The target is the transcription factor ACEII from the Colletotrichum orbiculare species complex.

Target sequence: MAQLNEALRHLPPVSKLHIAGPEVKRLCSVISTSYSLRQSLETMLAQAQQLVEIYPDTISLAVTHDDVAQYPFELAAHRSAPLDFLLLNQLVSCHYRLYDITELFLFHIHLCFKLSISSNPGEVHQFEIPQLRIGSFTPSPRFSPSIITTVLIDQQSSLASFLASLQIALHGTSGRESQVLTMECDMLKDRAESIAGRLVKFRDASNKSGLVS

Starting minibinder sequence: DDDDDDDERFKRKMRYFKIQFKLASLFINQLMFTNGPGNPAVISLYILFLKYFAKKFKNLIKDYIKRK

All structures and binding outcomes here are computed predictions, not measurements.

Q: What happens when the binder's first helix takes two swaps, Y to I at position 16 and L to Y at position 23? Y16 rests against the target's L61, D84 and L87 and hydrogen-bonds to D84, while L23 meets the target's I54 and L91.

A: The predicted loss is large, with no reliable bound arrangement, so the starting sequence remains the working design. Tyrosine may be too bulky for leucine's site, though either swap could be responsible.

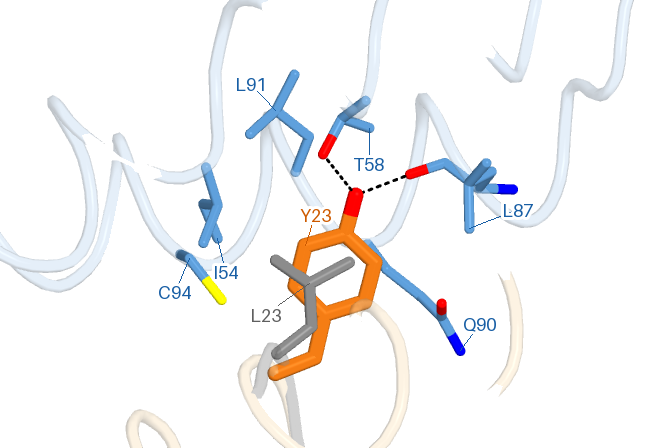
L to Y at position 23 near target I54 and L91, with the old side chain gray, the new one orange and target residues blue. These views use one predicted model apiece and draw its polar contacts as dashes; the description keeps to bonds found in a majority of the models.

Q: What about Q to R at position 20 with L to D at position 23? Q20 only grazes the target's L87 and Q90, beside the hydrophobic contacts of L23.

A: This pair is expected to reduce affinity sharply and is dropped. The model cannot place the binder with confidence. Burying a charged aspartate among greasy side chains is a likely cost.

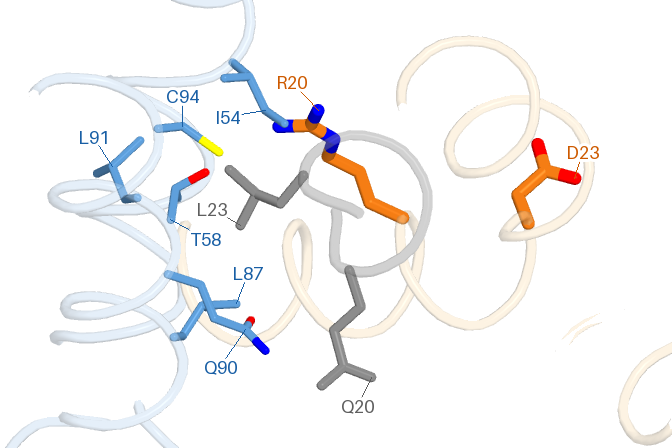
Q to R at position 20 and L to D at position 23, overlaid near target I54, L87 and L91.

Q: How does Y to D at position 16 fare alongside Q to M at position 20? These replace the ring lying against the target's L61, D84 and L87, and the glutamine at the edge of the interface.

A: The trial is predicted to improve binding and becomes the working design. D16 touches only the target's L61, and M20 brushes L61 and L87. The binder shifts, bringing its I19 against the target's D57 and its L23 and F27 against C94, while some other contacts lapse. A better seating of the helix may matter more than either new side chain.

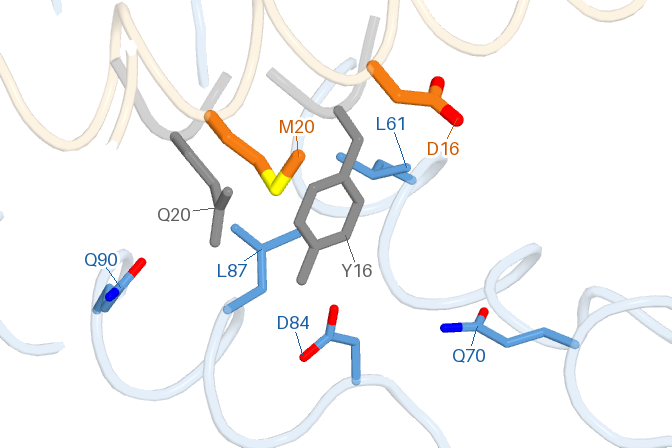
Y to D at position 16 and Q to M at position 20, with target L61, D84 and L87.

Q: Farther along the helix, what comes of N to K at position 29 and T to L at position 34? N29 hardly reaches the target's Q47, and T34 hydrogen-bonds to the target's R97.

A: The result is a predicted gain, and both swaps are kept. K29 stays peripheral, near the target's Q47 and Q50. L34 lies against the target's R97, D100 and I101 and makes a backbone hydrogen bond to N5. Leucine probably suits this patch because even charged residues offer carbon-rich stems to lean on, although its effect is not isolated.

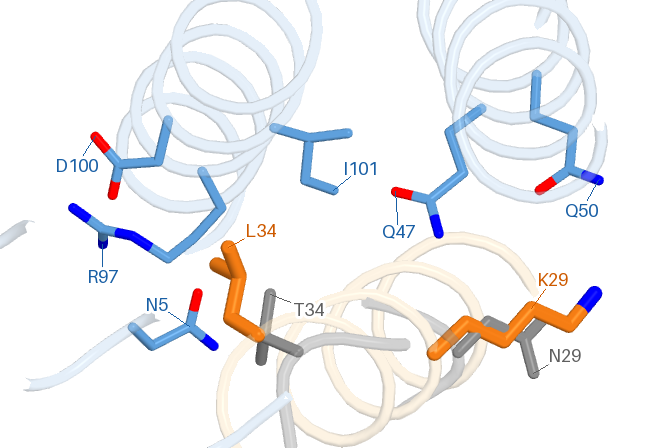
N to K at position 29 and T to L at position 34, with target Q47, R97, D100 and I101.

Q: What if L to Y at position 23 comes with Q to M at position 30? L23 now contacts the target's I54, Q90, L91 and C94. Q30 sits against the target's C94, R97 and I101 and hydrogen-bonds to the C94 backbone.

A: These swaps are predicted to impair binding and are discarded. The binder adopts a different pose, with Y23 hydrogen-bonding to the target's D84 and M30 occupying roughly the site L23 held. A bulky ring and a missing hydrogen bond could both favor that move.

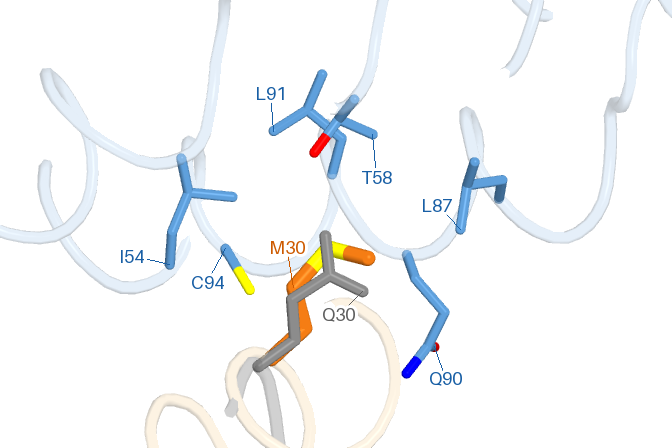
Q to M at position 30, overlaid near target I54, L87, L91 and C94.

Q: How does the binder respond to K to H at position 13 and L to V at position 23? K13 has no lasting target contact, whereas L23 is nestled between the target's I54 and L91.

A: Predicted binding is essentially unchanged, and the working design stays. H13 makes no lasting contact either, while V23 touches the target's I54, T58 and Q90. The site seems to accept a smaller side chain that is still hydrophobic.

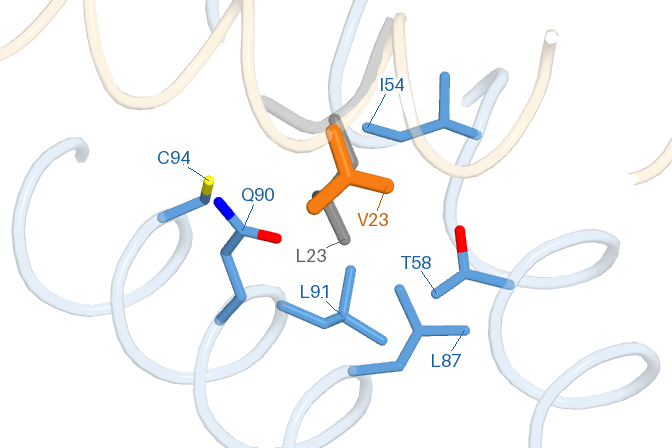
L to V at position 23, with target I54, T58, Q90 and L91.

Q: And L to I at position 23 with L to Y at position 34? The first leucine meets the target's I54, Q90, L91 and C94, and the second covers R97, D100 and I101.

A: Affinity is expected to fall, so neither is kept. I23 retains all of leucine's partners. Y34 hydrogen-bonds to the target's I101 backbone but loses R97 and N5. Elsewhere, the binder's R12 forms a salt bridge with the target's D66, but its D16 also nears that like charge, and its Q30 leaves I101. The ring at 34 is the likelier cause, though this is uncertain.

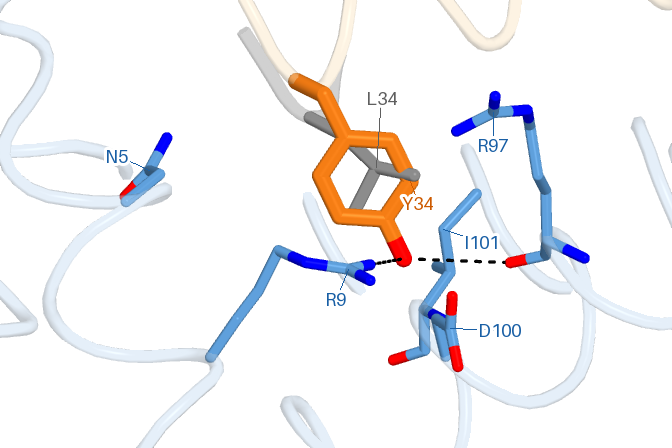
L to Y at position 34, with target N5, R97, D100 and I101.

Q: What follows from K to T at position 22 and Q to D at position 30? K22 leans on the target's I54, and Q30 reaches the backbone of the target's C94.

A: A large predicted loss rules the pair out, and no dependable pose emerges. Aspartate is shorter than glutamine and lacks its hydrogen-bond donor, so it may leave a poorly satisfied charge in the interface. Threonine could also cover I54 less well.

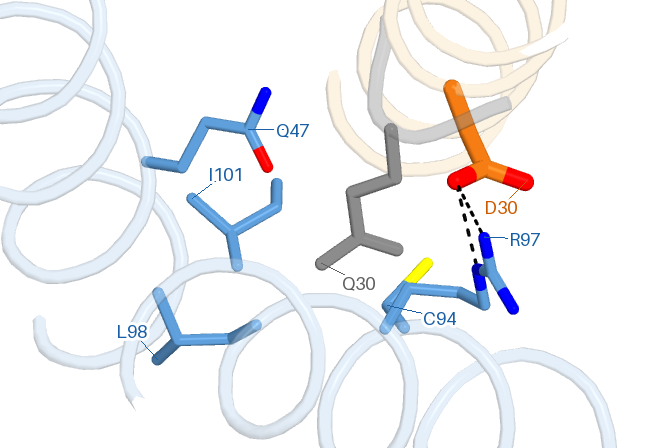
Q to D at position 30, with target C94, R97 and I101.

Q: Where do D to V at position 16 and L to Q at position 34 lead? D16 touches the target's L61, and L34 rests on the target's R97, D100 and I101.

A: Together they are predicted to impair binding severely and are set aside. In a different pose, V16 meets the target's I54, D57, T58 and L61, while Q34 has no stable partner. Losing leucine may release one end of the helix as valine draws the other toward a new spot.

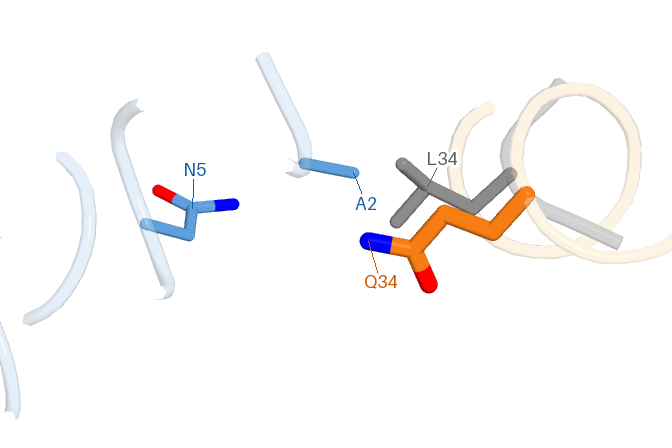
L to Q at position 34, overlaid near target A2 and N5.

Q: What is the effect of A to R at position 24 and L to Q at position 26? A24 skims the target's Q90, and L26 fits among the target's Q47, Q50, L51 and C94.

A: Expected affinity drops steeply, with no trustworthy pose, and the working design stands. Glutamine probably makes a poor substitute against L51 and C94, and the long arginine may add crowding.

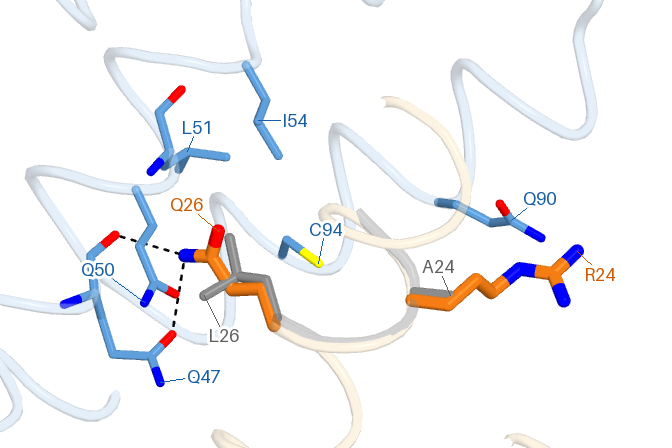
A to R at position 24 and L to Q at position 26, with target Q47, L51, Q90 and C94.

Q: What about A to S at position 24 with F to I at position 33? A24 lies just within reach of the target's Q90, and F33 spans the target's S40, T43 and I101.

A: There is no clear predicted gain or loss, and the swaps are not adopted. S24 hydrogen-bonds to the target's Q90, while I33 keeps T43 and I101 and trades S40 for Q47. Position 33 may need hydrophobic bulk more than a ring, unless the two effects cancel.

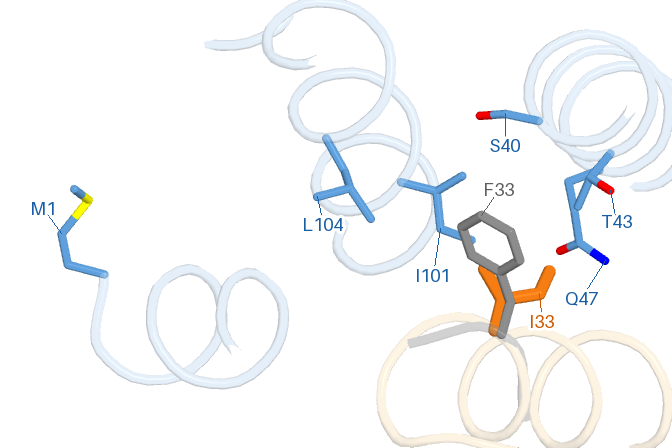
F to I at position 33, with target S40, T43, Q47 and I101.

Q: How do I to W at position 19 and K to I at position 22 turn out? I19 sits among the target's I54, D57, T58 and L61, and K22 also contacts I54.

A: They are expected to reduce affinity greatly and are rejected. The binder finds no convincing placement. Tryptophan may overfill the space isoleucine occupies, though losing the lysine could matter too.

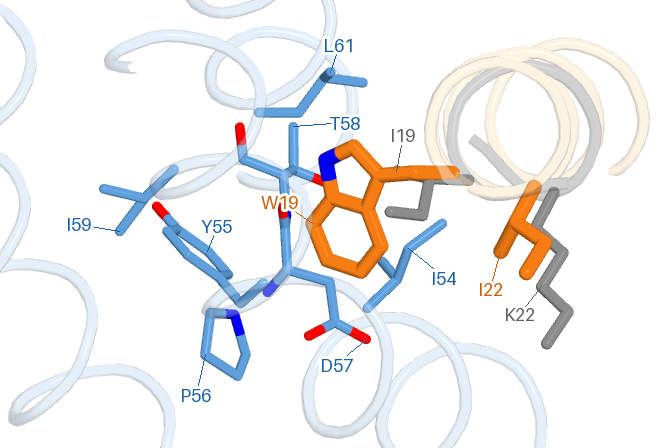
I to W at position 19 and K to I at position 22, overlaid near target I54, D57, T58 and L61.

Q: What happens with L to S at position 23 and G to Q at position 36? L23 lies against the target's I54, Q90, L91 and C94, while G36, in a binder loop, scarcely meets the target's M1.

A: The predicted loss is severe and the pose uncertain, so the working design holds. Small, polar serine probably leaves the hydrophobic site unfilled, in contrast to the tolerated valine. Replacing flexible glycine might also strain the loop.

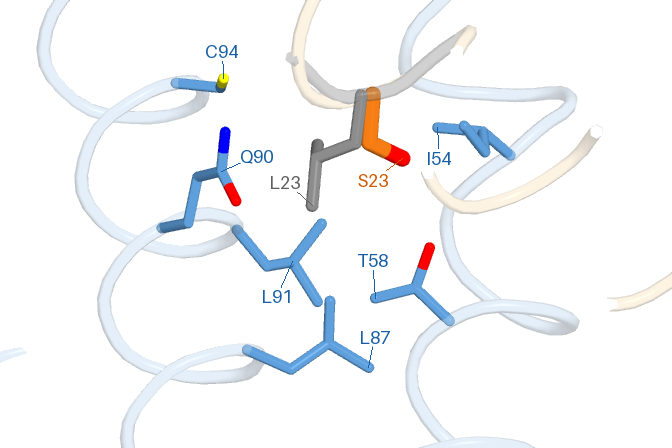
L to S at position 23, overlaid near target I54, L91 and C94.

Q: What comes of F to E at position 27 and N to Y at position 35? F27 rests on the target's C94, and N35 only brushes the target's A2 and N5.

A: This trial is expected to enhance affinity, and both swaps enter the working design. E27 keeps the C94 contact, hydrogen-bonds to the target's Q90 and forms a salt bridge with R97, which the binder's L31 now touches too. The binder's Y35 merely grazes A2. Pairing glutamate with arginine is the likelier source of the predicted gain, though it is not tested alone.

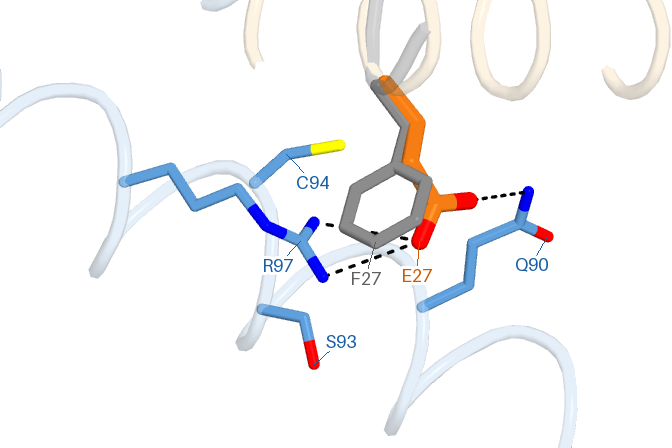
F to E at position 27, with target Q90, C94 and R97.

Q: How does Q to A at position 30 fare with D to K at position 63? Q30 contacts the target's C94, R97 and I101, while D63, on the binder's second helix, has no regular partner on the target.

A: The pair is predicted to impair binding and is left out. A30 touches only the target's R97, and K63 stays clear of the target. As the binder shifts, its E27 loses C94, its L34 loses R97, and its D16 approaches the target's like-charged D84. Glutamine's reach and hydrogen bond probably help hold the helix in place.

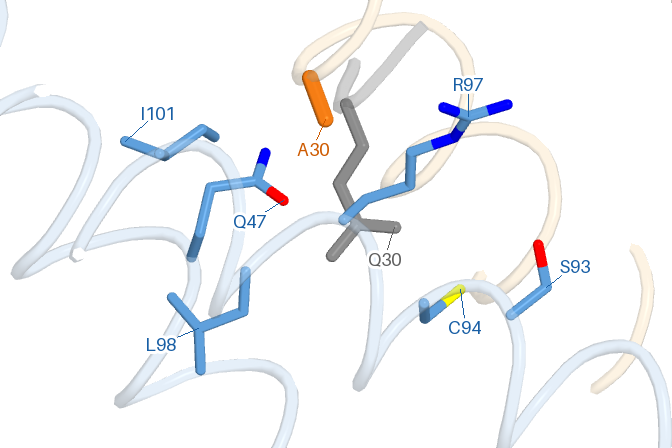
Q to A at position 30, with target C94, R97 and I101.

The best design overall carries D16, M20, E27, K29, L34 and Y35. It is predicted to bind far better than the start, with a confidently modelled interface.

Final sequence: DDDDDDDERFKRKMRDFKIMFKLASLEIKQLMFLYGPGNPAVISLYILFLKYFAKKFKNLIKDYIKRK

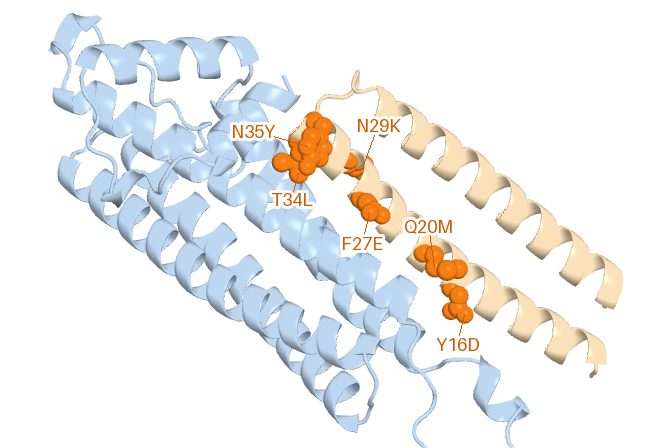
The final complex, with the target pale blue, the binder pale orange and the changed side chains as orange spheres.

The predictions favor a helix presenting a row of hydrophobic side chains. On the binder, I19 covers the target's I54, T58 and L61, L23 meets L91 and C94, and L26 meets L51 and C94. Farther along, F33 and L34 gather around the target's I101. Valine appears acceptable at 23, as does isoleucine at 33.

Polar residues are favored where they have specific partners: glutamate at binder position 27 for the target's Q90 and R97, and glutamine at 30 for the C94 backbone. Position 16 needs no ring, and K22 is worth keeping against the target's I54.

The predictions argue against large aromatics at binder positions 19, 23 and 34, polar or charged replacements at 23, 26 and 34, and giving up glutamine at 30. Because every swap comes paired with another, these preferences remain inferences.